Researcher: The target is Metallo-beta-lactamase domain-containing protein 1 from a Methanomassiliicoccales archaeon.

Target sequence: MSLRVEVLCTGWIIKEHGMVVEAHSTSSVVLGGKDVIVVDTSDGVMRREIEHNLERLGLVPEDISVVVSTHLHHDHVSNDDLFPRARKIAHEGEGPASGREMMKEDELQLGAGIRIVHTPGHTRGAVSVFVEADKRIVIAGDALPTKDNYVKMVPPGLNYDPELAMESIRKIVGWADVVVPGHGPPFMVRH

Starting minibinder: DERRRRLLRQFRRGLRNYKREEGGRISARSERRLIRYVRILLEHFQIRDPAVLRKLEREIRRAFR

The two are predicted to dock like this:
């Protein structure tokens, strides 16, 4: 069975005068493997869109067996409660978080062709999900928050370490054919 | 404490940019967006002290006077 990545909601941001003043993350689901994996659950504004797109895919929330949080900012985790049966996975670099399985590794395999990869810079524990589908797809989270970060090769505006953030961007775009950014629709990487 | 200094510097640059763009006054819409930006900064720098939020909200509201 081939792996697929589907968007549950397309996130977006509003910038004014160089500042992010509103943010809603993209939520994605990985299908075709052993687990049904959601990557980021966005925030309350996007909840209905997530529910609608699950229904369009023939899924109910209880079908989700894993939720991966790319990091623990509220606009990536606010609908985690929608998935009561799912294991909730984040990286320990995000700090203590009760009710979550905290990975320590630089990579964690979630089944054939699916890896959670430590991609720090935006936050210390930021991760991205690398999926070997018909294309190489990376669900980047805020390691690569918008297409502009790829086009301009600049780090996220909000980061703790811009050099580490650029290293993470290079890792993502060096492997991916398609990136799902933290905010916005999927885009193609040119090699 | 270093986190608070970085947050304050970013916030004050943002407030200055809004004042300059809007001729020294901040609209109600811009006020709302600056409050959202403050909350984003507080989350990023992991500052949970509600007094910091209240202080920054007061700075924003003074900009409407």
């Amino acid at each position: 069975m081939s792996l697929r990545v589907e968007v549950l909601c397309t996130g977006w941001i509003i910038k004014e005068h160089g500042m992010v003043v509103e943010a809603h993350s993209t939520s994605s689901v990985v299908l075709g493997g052993k687990d049904v994996i959601v990557v980021d659950t966005s925030d309350g504004v996007m909840r209905r869109e997530i529910e609608h797109n699950l229904e369009r895919l023939g899924l109910v929330p209880e079908d989700i067996s894993v939720v991966v949080s790319t990091h623990l900012h509220h606009d990536h985790v606010s609908n985690d409660d929608l998935f009561p049966r799912a294991r909730k996975i984040a990286h320990e670099g995000e700090g203590p978080a009760s009710g979550r399985e905290m990975m320590k590794e630089d990579e964690l395999q979630l089944g054939a062709g699916i890896r959670i990869v430590h991609t720090p810079g935006h936050t210390r524990g930021a991760v991205s999900v690398f999926v070997e589908a018909d294309k190489r797809i990376v669900i980047a989270g805020d390691a690569l928050p918008t297409k502009d970060n790829y086009v301009k090769m600049v780090p996220p505006g909000l980061n703790y370490d811009p050099e580490l953030a650029m290293e993470s961007i290079r890792k993502i775009v060096g492997w991916a054919d398609v990136v799902v950014p933290g905010h916005g629709p999927p885009f193609m990487v040119r090699h | 404490d270093e986190r608070r200094r970085r947050l304050l510097r970013q916030f004050r640059r943002g407030l200055r940019n809004y004042k300059r763009e809007e001729g020294g006054r901040i609209s109600a819409r811009s006020e709302r967006r600056l409050i959202r930006y403050v909350r984003i900064l507080l989350e990023h720098f992991q500052i949970r002290d509600p007094a910091v939020l209240r202080k920054l909200e007061r700075e924003i509201r003074r900009a409407f006077r």

Modeller: All structures and binding effects here are computed predictions, not laboratory measurements.

Researcher: The first step changes the binder from E to D at position 21 and E to R at position 43. E21 rests against target H17, while E43 touches target H73 and hydrogen-bonds to H74.

Modeller: The modelled interaction gets much weaker, with no reliable placement of the binder. Arginine may suit those histidines poorly, though either substitution could be responsible.

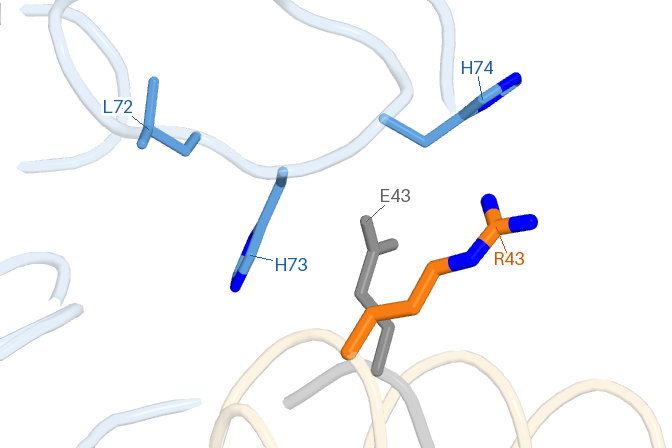
E to R at position 43 near target L72, H73 and H74, with the old side chain gray, the new one orange and target residues blue. Dashes in these pictures mark polar contacts in a single prediction; the text goes by what most predictions agree on, which may be fewer bonds.

Researcher: What about R to M at position 33, E to T at position 43 and H to Q at position 44? R33 forms a salt bridge with target E16, and H44 contacts target H73, H122, L158 and N159.

Modeller: That is a large predicted loss, leaving the binding geometry uncertain. Removing two charges and a ring probably disturbs several anchors at once.

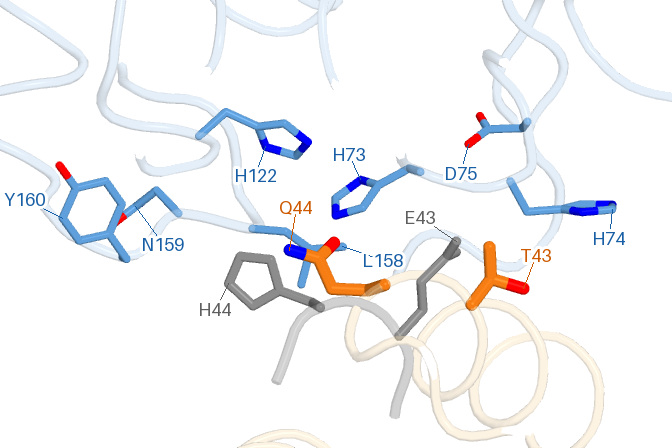
H to Q at position 44 and E to T at position 43, near target H73, H74 and L158.

Researcher: Next come R to N at position 36 and Y to D at position 37. In the second helix, R36 pairs with target E22 and Y37 lies against target M19.

Modeller: They are predicted to destabilize the complex greatly, and no clear arrangement emerges. Aspartate beside a greasy methionine is a plausible cause.

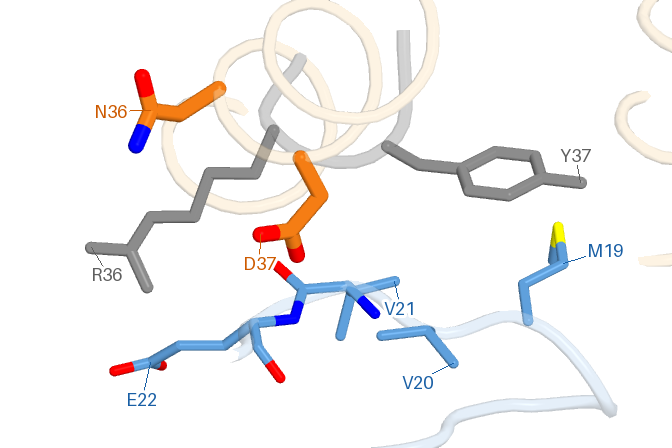
Y to D at position 37 and R to N at position 36, overlaid on the parent's pose near target M19 and E22.

Researcher: And N to Y at position 17, Y to L at position 37 and E to K at position 43? N17 touches target H17; the others meet target M19 and the H73–H74 pair.

Modeller: Predicted binding falls sharply, without a dependable pose. Charge reversal at 43 is again a suspect, but it is not isolated.

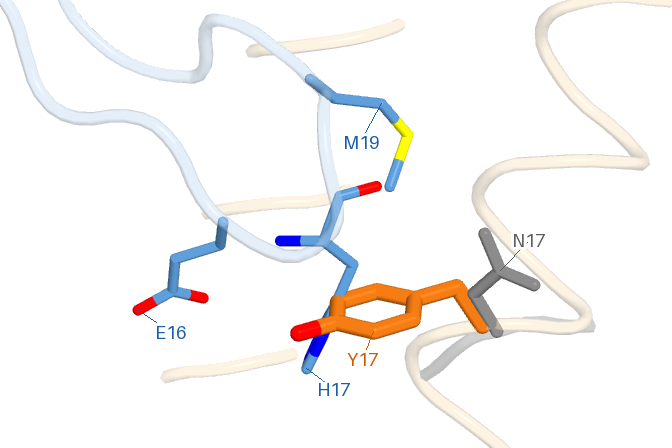
N to Y at position 17, overlaid on the parent's pose near target E16, H17 and M19.

Researcher: Take Y to W at position 18 and E to K at position 21, in the first helix. Y18 hydrogen-bonds to target E16 and touches target H17 and M19; E21 also meets H17.

Modeller: The modelled interaction gets stronger, and this becomes the parent sequence. W18 gives up the hydrogen bond but touches all three residues plus target V21, while K21 stays against H17. The larger ring may cover more nonpolar surface, and lysine may suit the nearby acidic E16.

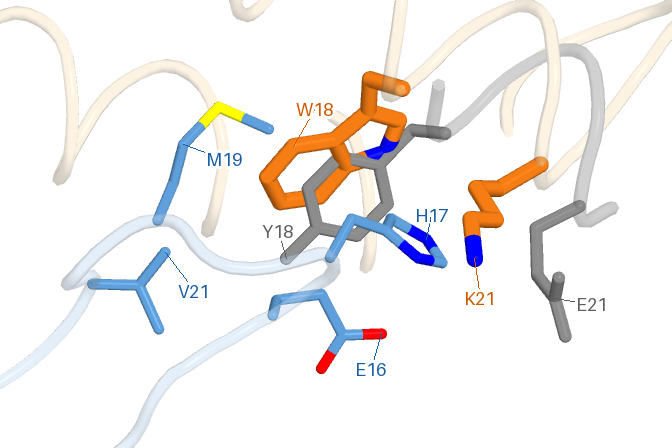
Y to W at position 18 and E to K at position 21, with target E16, H17, M19 and V21.

Researcher: How about E to K at position 22 and E to K at position 43? Binder E22 hydrogen-bonds to target H17 near E16, and E43 sits near target D75.

Modeller: A large predicted loss follows, with the binder's position unresolved. Lysines should relieve repulsion from those acids, so the glutamates' hydrogen bonds to histidine may matter more.

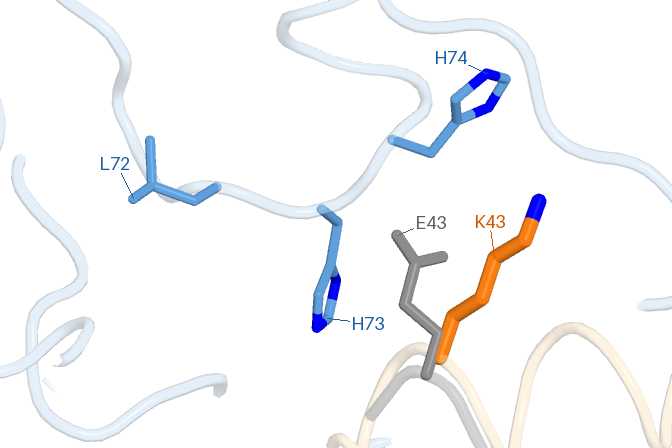
E to K at position 43 beside target L72, H73 and H74.

Researcher: Consider R to M at position 29, R to Q at position 33 and I to V at position 40. R29 grazes target E16, R33 pairs with it, and I40 rests on target V20 and V21.

Modeller: The modelled interaction gets weaker. M29 has no lasting contact, Q33 touches target E16 and V21 without a salt bridge, and V40 only skims target V20 and L158. Lost charge pairing and looser packing could both contribute.

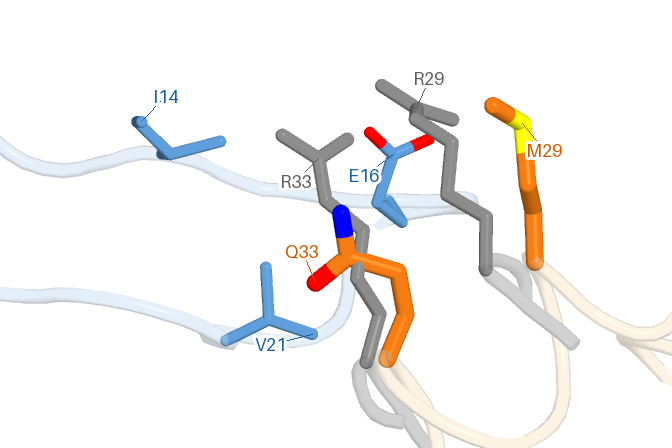
R to Q at position 33 and R to M at position 29, near target I14, E16 and V21.

Researcher: What of Q to M at position 10, G to F at position 14 and K to L at position 21? Q10 brushes target G157 and L158, G14 brushes target M19, and K21 touches target H17.

Modeller: The set is predicted to destabilize the complex severely, giving no trustworthy pose. Phenylalanine may not fit where glycine sat.

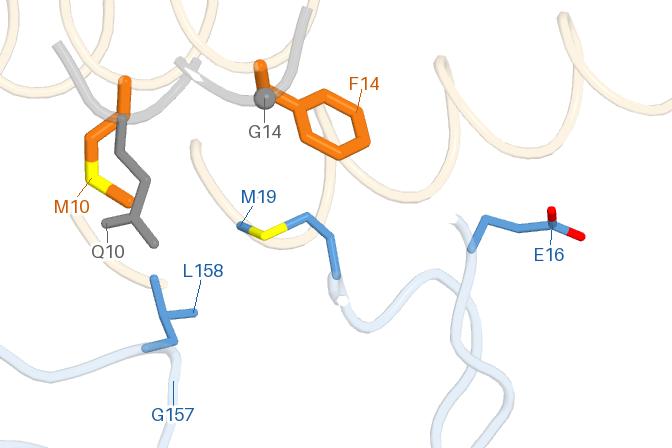
G to F at position 14 and Q to M at position 10, near target M19, G157 and L158.

Researcher: Now N to F at position 17 and R to S at position 29. N17 hydrogen-bonds to the backbone of target H17, and R29 just reaches target E16.

Modeller: This is a predicted loss. F17 settles against target M19, S29 makes no regular contact, and binder H44 leaves target H73. The new nonpolar contact may not repay the lost polar ones.

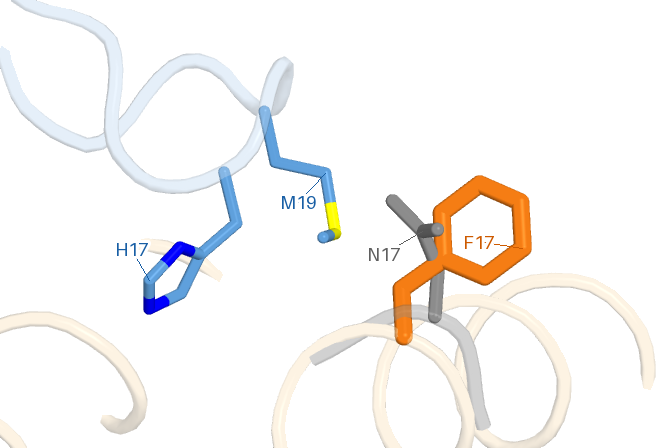
N to F at position 17 with target H17 and M19.

Researcher: Suppose G to F at position 14, by target M19, accompanies E to K at position 43, by target H73 and H74?

Modeller: The modelled interaction gets far weaker, and placement is unreliable. Both appeared in earlier large losses, but neither appears alone.

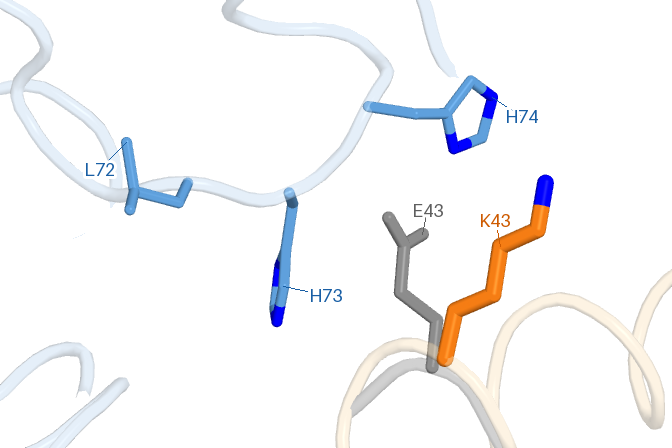
E to K at position 43, overlaid on the parent's pose near target L72, H73 and H74.

Researcher: Then R to Y at position 6, Q to L at position 10 and W to D at position 18? R6 hydrogen-bonds to target Y160's backbone, Q10 skims target L158, and W18 covers target E16, H17, M19 and V21.

Modeller: The predicted loss is large, with no settled geometry. Replacing the broad ring with an acid near E16 is a likely contributor.

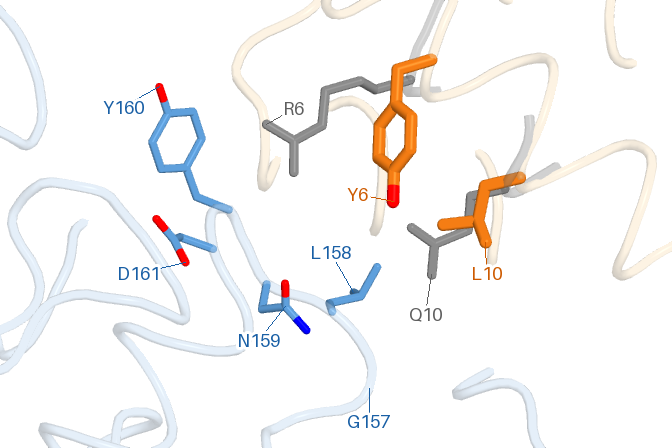
R to Y at position 6 and Q to L at position 10, overlaid on the parent's pose near target L158 and Y160.

Researcher: What happens with K to I at position 21 and R to K at position 33? They contact target H17 and E16, respectively.

Modeller: Predicted binding is essentially unchanged, so the parent sequence stays. I21 still touches H17 and K33 preserves the salt bridge. This suggests that either basic residue serves at 33, and that 21 needs no positive charge.

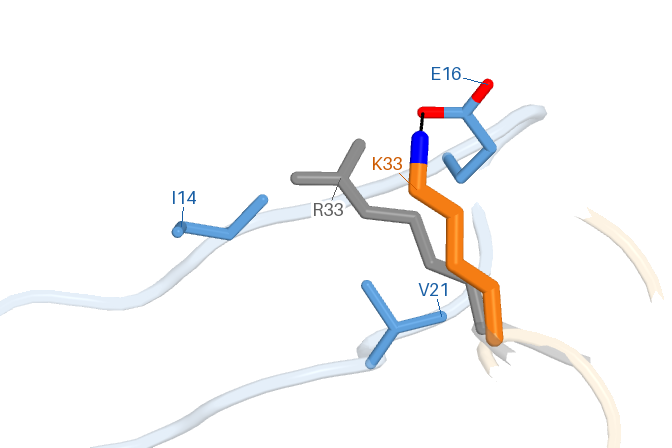
R to K at position 33 with target I14, E16 and V21.

Researcher: Next are R to G at position 36, E to D at position 43 and K to E at position 55. R36 touches target V21 and pairs with target E22, E43 hydrogen-bonds to target H74, and K55, in the third helix, has no stable contact.

Modeller: Together they are predicted to stabilize the complex, and all carry forward. D43 keeps the H74 bonds and adds a backbone hydrogen bond to target H73. G36 loses the salt bridge and E55 stays away, but binder Y37 gains contact with target V21, and I40 with target E22. Smaller side chains may let the helix sit closer, although binder R6 lets go of target Y160.

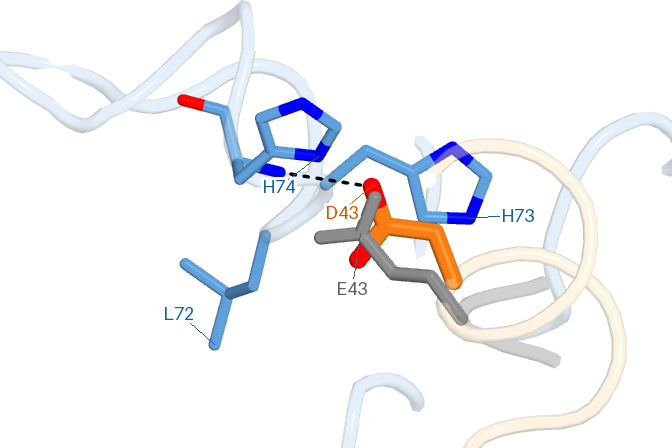
E to D at position 43 with target L72, H73 and H74.

Researcher: And R to K at position 6, V to A at position 38 and R to K at position 39? None consistently touches the target.

Modeller: That brings a predicted gain and a new parent sequence. The replacements make no lasting contacts either, so contacts do not explain it.

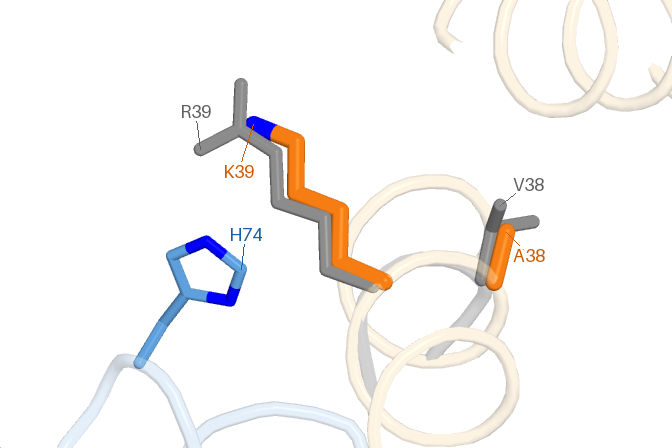
R to K at position 39 and V to A at position 38, shown with target H74.

Researcher: Take K to S at position 21, R to M at position 33 and D to H at position 43. These meet target H17, E16 and the H73–H74 pair, respectively.

Modeller: The modelled interaction gets much weaker. S21 gains a hydrogen bond to H17, but M33 cannot form the salt bridge, and H43 merely touches H74. Losing both polar anchors probably outweighs the new bond.

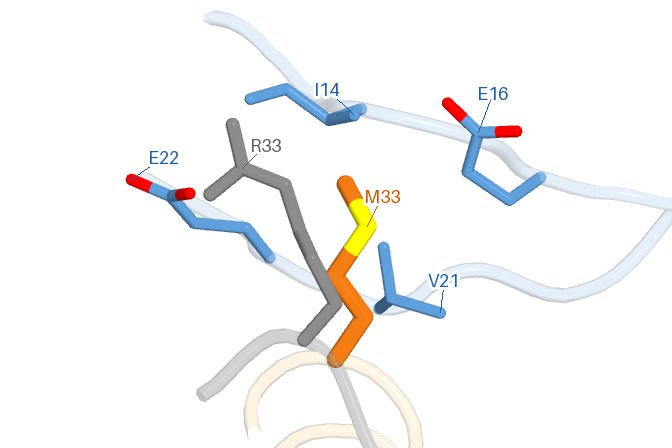
R to M at position 33 with target I14, E16, V21 and E22.

Researcher: How about R to F at position 29, Q to E at position 46 and R to I at position 48? R29 now pairs with target E16. In the binder's loop, Q46 hydrogen-bonds to target E94's backbone, and R48 grazes target L72 and H74.

Modeller: They are predicted to destabilize the complex. All three positions lose contact. Phenylalanine cannot pair with E16, and glutamate lacks glutamine's hydrogen-bond donor, which may explain the drop.

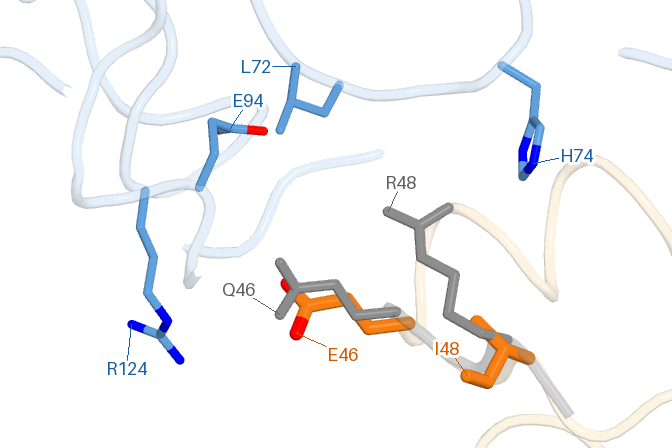
Q to E at position 46 and R to I at position 48, near target L72, H74 and E94.

Researcher: What about R to E at position 33, L to F at position 41 and D to R at position 43? R33 pairs with target E16, L41 brushes target L158, and D43 bonds to target H73 and H74.

Modeller: The result is a large predicted loss, with no credible placement. E33 probably repels E16, while R43 removes the acid facing the histidines.

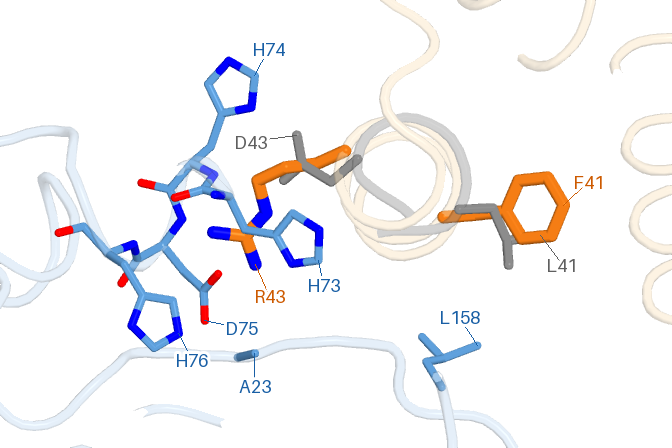
D to R at position 43 and L to F at position 41, overlaid on the parent's pose near target H73, H74 and L158.

Researcher: Which design is best overall, and what does this target want?

Modeller: The best carries W18, K21, G36, D43, E55, K6, A38 and K39. Its predicted binding is far stronger than the start's, with a confidently modelled interface.

Its sequence: DERRRKLLRQFRRGLRNWKRKEGGRISARSERRLIGYAKILLDHFQIRDPAVLRELEREIRRAFR

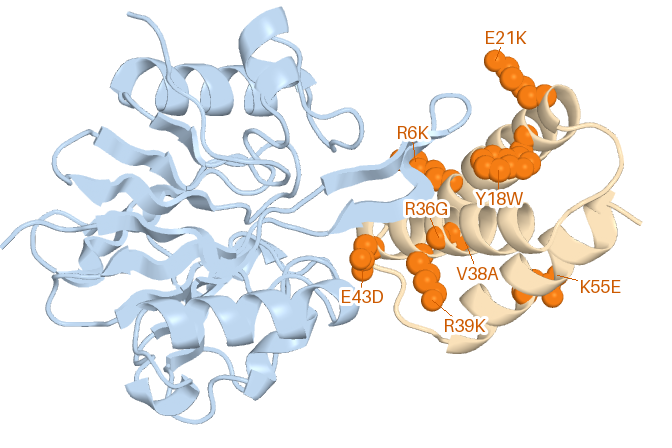
The final complex, with the target pale blue, the binder pale orange and changed side chains as orange spheres.

Modeller: The predictions favor an acid at binder position 43, facing target H73 and H74 despite nearby D75. They favor basic residues at 29 and 33 for target E16, and bulky W18, Y37 and I40 over the target's M19–V21 stretch. Binder N17 and E22 hydrogen-bond to target H17, H44 lies against target L158 and N159, and Q46 bonds to target E94's backbone. Position 21 seems more tolerant, and 36 can be small.

They argue against basic residues at 43, acids at 18, 33 or 37, and phenylalanine at 14 or 17. Since every step combines substitutions, each preference remains an inference.